# Designing a minibinder for a JAB domain-containing protein

The target is a JAB domain-containing protein from Bacillales, possibly a single domain of it. The binder is a 91-residue minibinder.

Target sequence: MIPIVRVTLKPENYIMQNENYIFGCEEAAPIFIEEISECAREVISMICLNAQNEILNYSVISLGKVDKVSVDYNVLLTTALLSCAKFIIIGHNHPSNNLKPSQVDIDTTKNIGKLCKIVDVELLDSLIVTPEKKWLSIRSYIKNKGDKFNV

Starting binder: GIEEEIRRLRERLKELAREYAELMGEEVDVEALTPAELANYVMFGLLEIETSNSPEDDSERGREARRIKREFRAAMRRYVAAEEELARLRQ

Predicted complex (target, then binder):
Amino acid sequence: MIPIVRVTLKPENYIMQNENYIFGCEEAAPIFIEEISECAREVISMICLNAQNEILNYSVISLGKVDKVSVDYNVLLTTALLSCAKFIIIGHNHPSNNLKPSQVDIDTTKNIGKLCKIVDVELLDSLIVTPEKKWLSIRSYIKNKGDKFNV
Amino acid sequence: GIEEEIRRLRERLKELAREYAELMGEEVDVEALTPAELANYVMFGLLEIETSNSPEDDSERGREARRIKREFRAAMRRYVAAEEELARLRQ
Repeated sequence: MIPIVRVTLKPENYIMQNENYIFGCEEAAPIFIEEISECAREVISMICLNAQNEILNYSVISLGKVDKVSVDYNVLLTTALLSCAKFIIIGHNHPSNNLKPSQVDIDTTKNIGKLCKIVDVELLDSLIVTPEKKWLSIRSYIKNKGDKFNV
Repeated sequence: GIEEEIRRLRERLKELAREYAELMGEEVDVEALTPAELANYVMFGLLEIETSNSPEDDSERGREARRIKREFRAAMRRYVAAEEELARLRQ
């Protein structure tokens, strides 16, 4: 007996908003702020976009232990590929209200970018959001320091 | 018509992306990029640290970058709307 299978994503909830496209951090940041900025623990989440920058979905990738979070690369890649994403944007919150990326935040962002590139997905940016509803682009932070975000 | 407007908007997006590349001192083959890829280049390509509350760069370069992004966003929204209208008309 040979099983016939289909792998799909099942929506578990919905975000209500008027904009269907993301053309920059100013469109992405409010989504992350609304969904994770007030979380007591660090949360990493992702917006998947198609090749026209249309929003496909939003998903939580990792929940951290107290004061720490690690990226679940399997969940990230599985979600992006099953979404047929061409582009992704990731975000995580800093419960401390400190916008400055740690070196771990920077390294994690670069690693995600490299992994995505291997599977023909592009990481557009990684955002930090805070309980005060502020945000910072890690891409711009890295570039300002004279480093590369994606090749 | 709508098809001509789409063509004009595509050319405008490429023009803005060339301006941005020149401002950033970068080489970009805009003819090889889709409108979405142009948007990714222009709208996610800041030199300044982009945050919700950083003072905007008052330099000529900073003002020029913000102008290009503003015009690009406007042209891109018109482009997407025109493409959606064309799709409806072809049904």

The target's site includes a loop carrying Y21 and F23, acidic E26 and E27, strand residues F87, I89 and K134 to S137, and a helix spanning R139 to N144. The binder faces it with helix 2, helix 3 and the loop between them.

All structures and effects on binding are computed estimates, untested by experiment. Each candidate is compared with its parent, the best design so far.

## 1. Position 43

What does M to D at position 43, in binder helix 2, do?

Result: It is predicted to weaken binding. Aspartate still touches target F23, but binder F44 loses its contact with that ring. A charged group probably suits this aromatic surface less than methionine does, despite a new hydrogen bond from binder R73 to the F23 backbone.

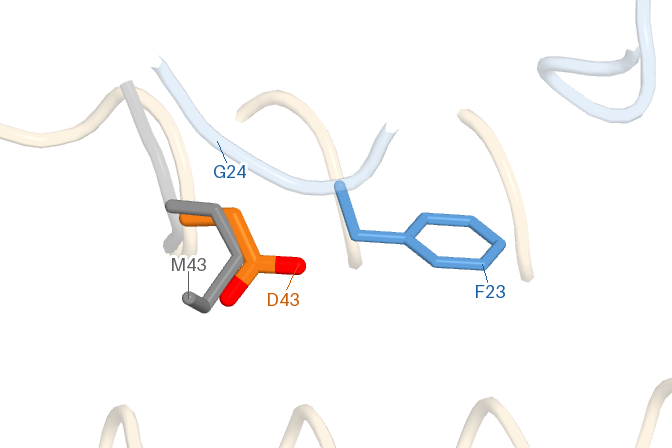
M to D at position 43 beside F23 and G24, with the old side chain gray, the new one orange and target residues blue. Only one of the repeated predictions is pictured each time, with dashes for its possible hydrogen bonds; the text goes by what most predictions agree on, which may be fewer bonds.

## 2. Positions 44 and 84

What follows from F to S at position 44, in helix 2, with E to K at position 84, in helix 3?

Result: The predicted effect is strongly negative, and the candidate cannot be placed reliably on the target. In the parent, F44 nestles among target F23, G24, C25, I89, L124, D125 and R139, while E84 hydrogen-bonds to target Y21. Serine likely leaves that pocket underfilled, though the charge reversal may also matter.

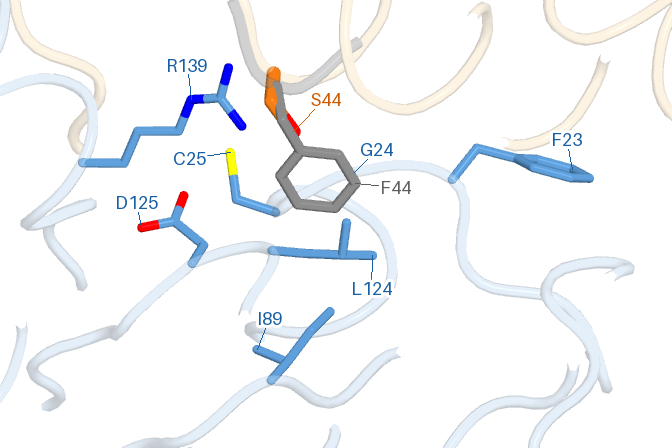
F to S at position 44, with target residues including F23, I89, L124 and R139.

## 3. Positions 43 and 49

How does M to N at position 43 fare with I to T at loop position 49?

Result: The candidate is a poorer predicted binder. N43 adds a hydrogen bond to the target's F23 backbone. T49 keeps isoleucine's contacts with target L136 and Y141 and now hydrogen-bonds to N144. These bonds may not repay the loss of nonpolar surface, and binder R73 also loses its salt bridge to target E27.

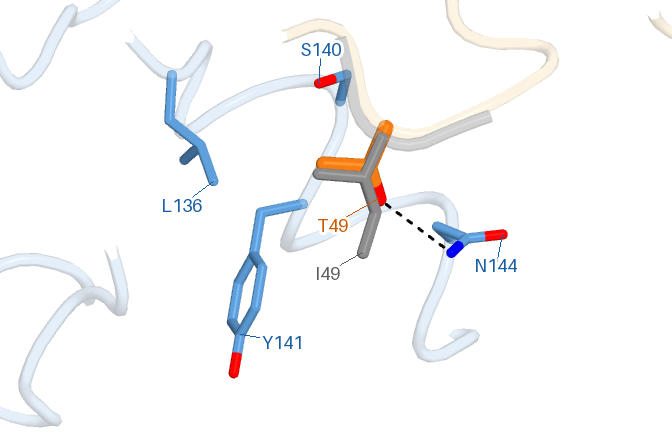
I to T at position 49, with target L136, S140, Y141 and N144.

## 4. Positions 37 and 51

What about E to D at position 37, in helix 2, and T to V at loop position 51?

Result: The modelled interface deteriorates. Either acid at 37 only grazes target F87. T51 rests against target L136, whereas the similarly sized valine merely brushes W135. Lost loop packing could explain the decline, but neither substitution is tested alone.

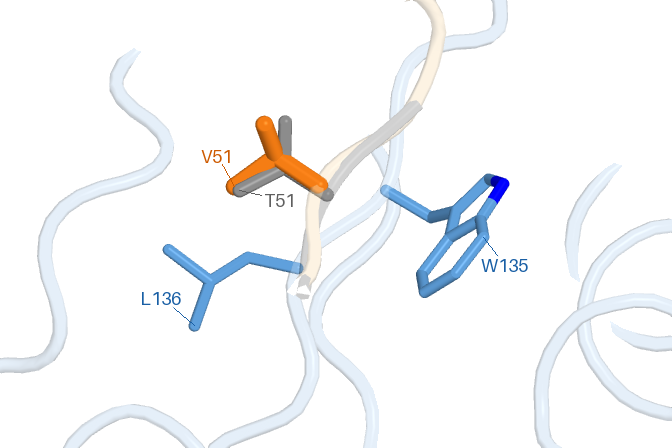
T to V at position 51, with target W135 and L136.

## 5. Positions 52 and 76

What happens with S to A at loop position 52 and M to A at position 76, in helix 3?

Result: The pair is predicted to boost binding and becomes the parent. A52 keeps the backbone pairing with target W135 but gives up serine's additional hydrogen bond and its contact with K134. A76 still touches target F23, which binder A39 now reaches and F44 leaves. A smaller residue at 76 may let helix 3 settle better around the ring.

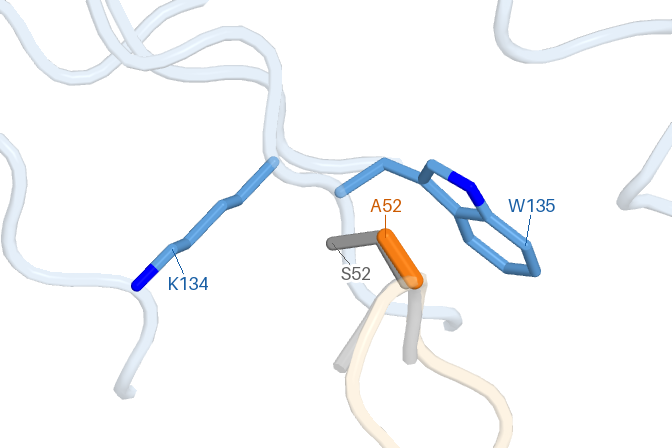
S to A at position 52, with target K134 and W135.

## 6. Positions 50 and 80

How does the binder respond to E to N at loop position 50 and V to I at position 80, in helix 3?

Result: Predicted binding weakens sharply. E50 lies against target W135 and hydrogen-bonds through its backbone to S137 and S140, but N50 hardly reaches S140. I80 adds target F23 to valine's contact with Y21. The loop's lost hold seems the likelier cause.

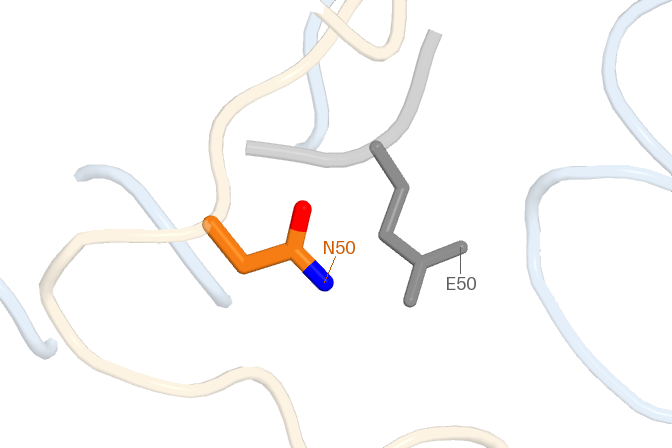
E to N at position 50, with the old binder laid onto the new pose and no target residue close enough to draw.

## 7. Position 76

What is the effect of A to K at position 76, in helix 3?

Result: It is predicted to diminish binding. Lysine still touches target F23, but binder A39 loses that contact and binder R77 loses its salt bridge to target E27. Despite gains elsewhere, a long side chain may crowd this spot, as methionine may have done.

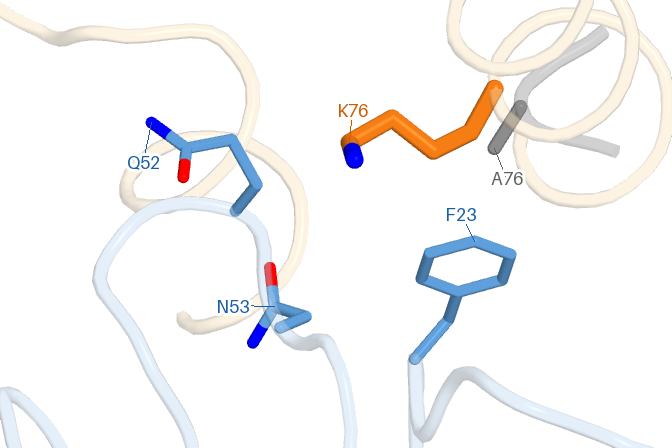
A to K at position 76, with target F23, Q52 and N53.

## 8. Positions 44 and 61

What comes of F to W at position 44 with R to E at position 61, in helix 3?

Result: This is a much poorer predicted binder. Tryptophan keeps phenylalanine's contacts and extends to target I22, F23 and R139, while neither residue at 61 steadily touches the target. The contacts do not explain the drop; the larger ring may strain the fit, or the charge reversal may act indirectly.

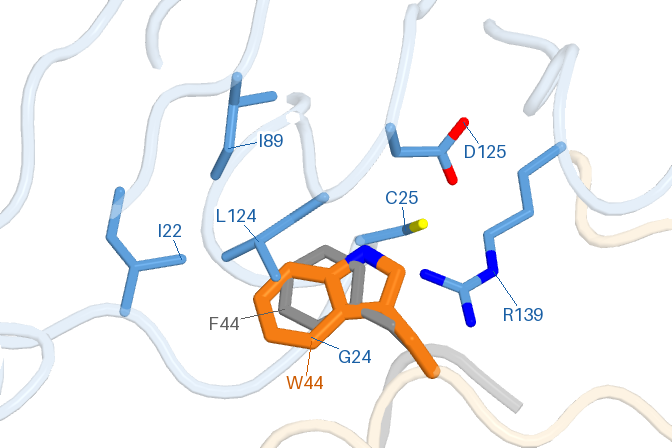
F to W at position 44, with target residues including I22, I89, L124 and R139.

## 9. Position 73

What does R to Q at position 73, in helix 3, change?

Result: The predicted effect is negative. Arginine forms salt bridges with target E26 and E27 and hydrogen-bonds to the F23 backbone. Glutamine manages only a hydrogen bond to E27, so in this parent the shorter, neutral side chain appears a poorer match for the acidic patch.

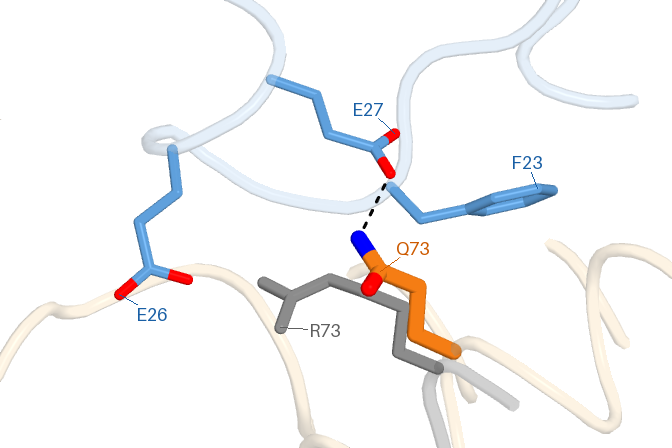
R to Q at position 73, with target F23, E26 and E27.

## 10. Positions 39 and 46

How do A to N at position 39, in helix 2, and L to A at loop position 46 fare?

Result: The modelled interface improves, and both substitutions carry forward. N39 retains contact with target F23 and adds a hydrogen bond to its backbone. Where L46 leans on target R139, A46 sits against S140 and K143. Binder F44 regains F23 and R139 and hydrogen-bonds through its backbone to K143. The new bonds, a snugger loop, or both could be responsible.

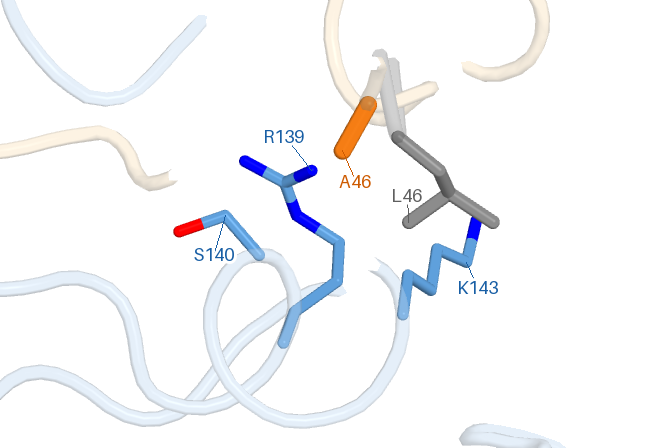
L to A at position 46, with target R139, S140 and K143.

## 11. Positions 40 and 43

What happens in helix 2 with N to V at position 40 and M to L at position 43?

Result: Binding is predicted to weaken greatly. N40 hydrogen-bonds to target N53 and touches L124; valine cannot form that side-chain bond and meets R139 instead. L43 stays on target F23, but the binder shifts and F44 loses its hold on R139. N40 may help set the helix's position, though leucine could share the blame.

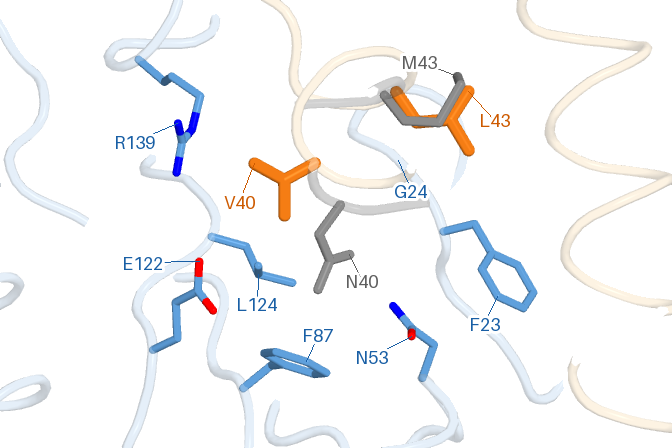
M to L at position 43 and N to V at position 40, with target residues including F23, N53, L124 and R139.

## 12. Positions 77 and 80

And in helix 3, what about R to V at position 77 with V to F at position 80?

Result: The modelled interface deteriorates. V77 keeps contact with target F23 but cannot replace arginine's salt bridges to E19 and E27. F80 reaches target Q52 as well as Y21 and F23, while binder F44 loses target I89. The added bulk apparently fails to offset the lost charge pairing and may itself disturb the fit.

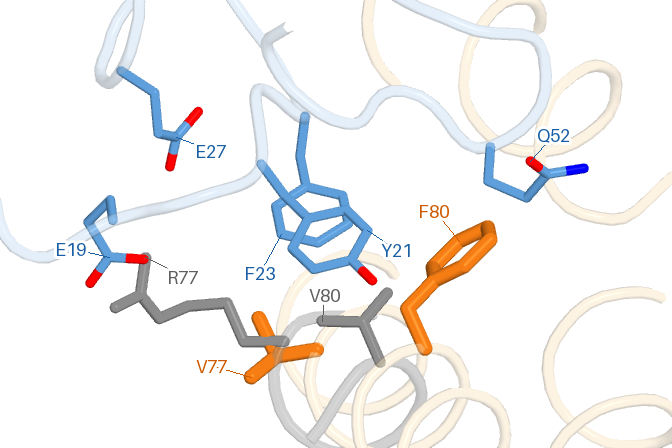
V to F at position 80 and R to V at position 77, with target E19, Y21, F23, E27 and Q52.

## 13. Positions 44 and 73

What follows from F to Y at position 44 and R to E at position 73?

Result: Predicted binding is essentially unchanged, and the parent stays. Y44 occupies much the same pocket, losing target F23 and I89 but gaining C25. E73 trades salt bridges for a like charge near target E27. Given the decline with glutamine, this tolerance is unexplained: tyrosine may compensate, or this parent may depend less on R73.

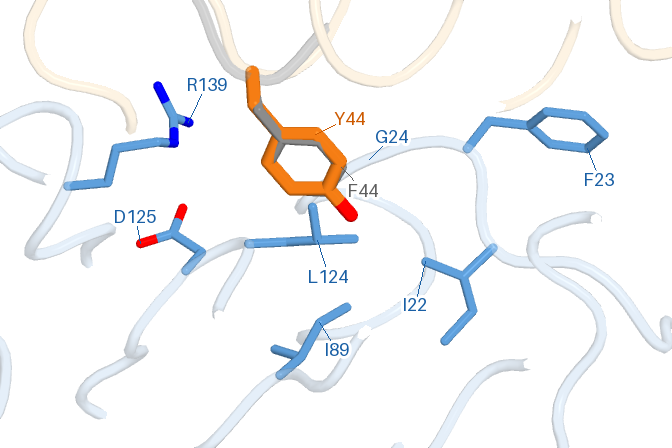
F to Y at position 44, with target residues including F23, I89, L124 and R139.

## 14. Position 52

What does A to S at loop position 52 do?

Result: It is predicted to strengthen binding, making this candidate the parent. Serine keeps the backbone pairing with target W135, and restores both the additional hydrogen bond to that backbone and the contact with K134. Its hydroxyl seems well suited to the strand's edge. This suggests that candidate 5 owed its gain to A76, although the background has since changed.

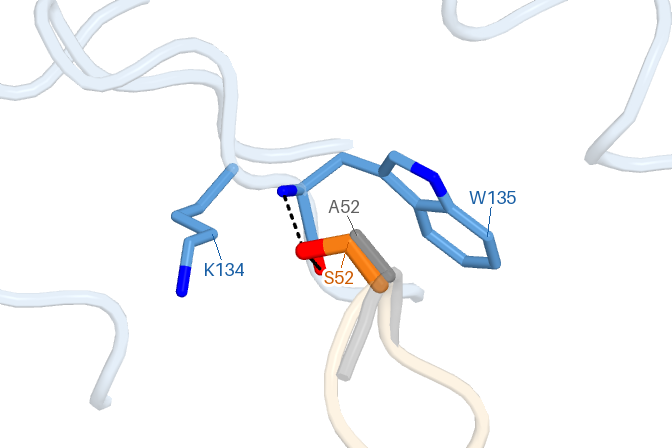
A to S at position 52, with target K134 and W135.

## 15. Positions 49 and 76

How does I to M at position 49 combine with A to L at position 76?

Result: The predicted effect is strongly negative. M49 keeps target Y141 and N144 but loses L136, perhaps because it lacks isoleucine's compact, branched shape. L76 touches target F23 as alanine does, but may crowd it. Binder G45 also loses its backbone bond to target R139. Either substitution could drive the loss.

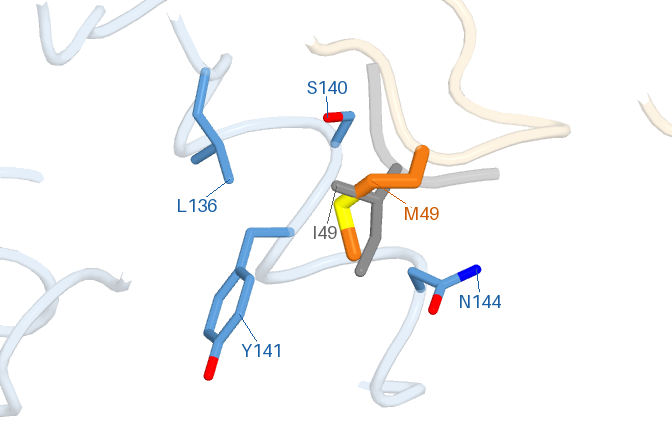
I to M at position 49, with target L136, S140, Y141 and N144.

## 16. Positions 40 and 44

What is the effect of N to Q at position 40 with F to W at position 44?

Result: The pair is predicted to diminish binding. Q40 preserves the hydrogen bond to target N53 but moves from L124 to F87. W44 adds target I22 and C25 while losing the backbone bond to K143. Both tryptophan candidates decline, hinting that the ring is oversized, although neither isolates it.

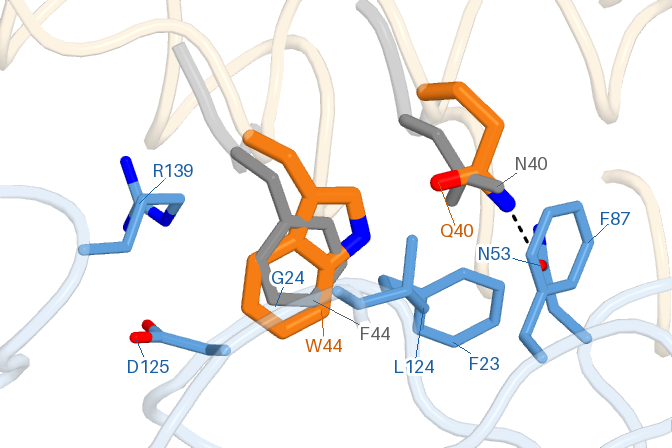
F to W at position 44 and N to Q at position 40, with target residues including F23, N53, F87 and L124.

## 17. Positions 46 and 50

What happens in the loop with A to G at position 46 and E to A at position 50?

Result: The predicted effect is about neutral, so the parent is retained. G46 loses target S140 and only skims K143. A50 gives up glutamate's salt bridge to target R139 but keeps the W135 contact and the backbone bonds to S137 and S140. Backbone placement therefore seems more important here than charge.

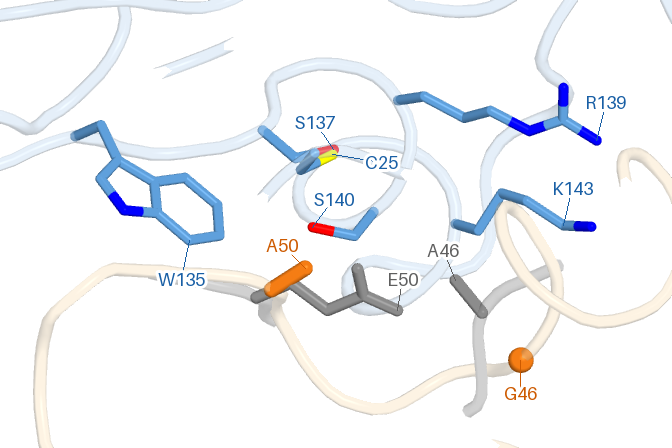
E to A at position 50 and A to G at position 46, with target residues including W135, S137, R139 and K143.

## 18. Positions 48 and 50

What comes of E to P at position 48 and E to N at position 50, both in the loop?

Result: The modelled interface deteriorates severely, and the parent stands. E48 only brushes target S140 and N144, and P48 makes no lasting contact. N50 loses all of glutamate's contacts, and binder A46 leaves target S140 and K143. Both asparagine candidates lose the backbone bonds that alanine keeps, suggesting a changed loop shape, to which rigid proline may contribute here.

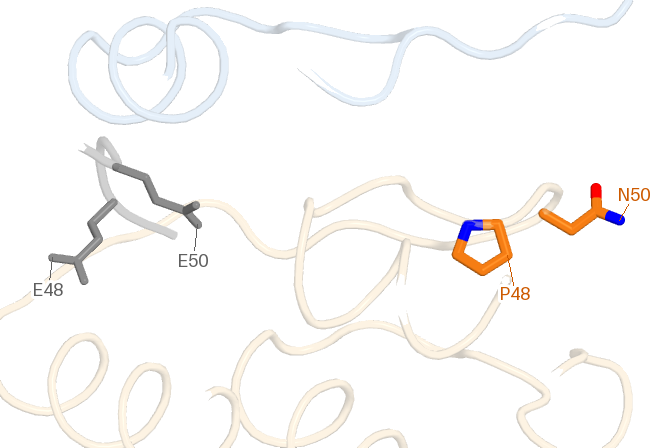
E to N at position 50 and E to P at position 48, with the old binder laid onto the new pose and no target residue close enough to draw.

## What the target wants from a binder

The best design is candidate 14, a far better predicted binder than the start, with a confidently modelled interface. It differs from the start by A to N at position 39, L to A at position 46 and M to A at position 76.

Final binder: GIEEEIRRLRERLKELAREYAELMGEEVDVEALTPAELNNYVMFGALEIETSNSPEDDSERGREARRIKREFRAAARRYVAAEEELARLRQ

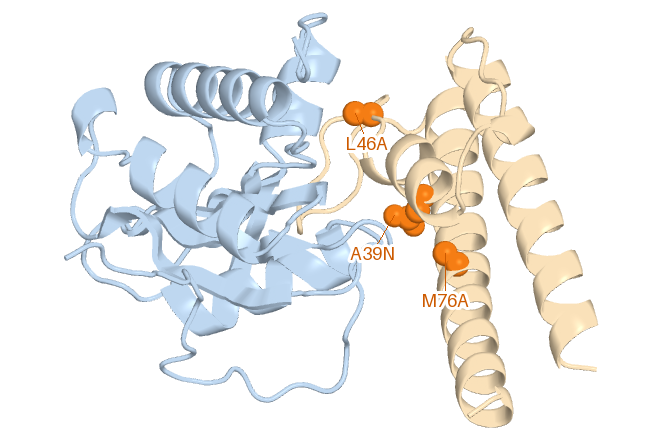
The whole final complex, with the target pale blue, the binder pale orange and side chains that differ from the start as orange spheres.

In helix 2, the predictions favor phenylalanine, or possibly tyrosine, at 44 in the pocket by target I89 and L124. They also favor methionine at 43 against target F23, and asparagines at 39 and 40 bonding to the target's F23 backbone and N53.

In the loop, they favor a small residue at 46, isoleucine and threonine at 49 and 51 against target L136, and serine at 52 bonding to target W135. Position 50 can be glutamate or alanine, both of which keep the backbone paired with target S137.

In helix 3, they favor alanine at 76 beside target F23, and arginines at 73 and 77 facing the target's glutamates, though the evidence at 73 is mixed.

The predictions argue against aspartate at 43 and lysine at 76. Less certainly, because these come only in pairs, they disfavor serine or tryptophan at 44, valine at 40, leucine at 76 and asparagine at 50.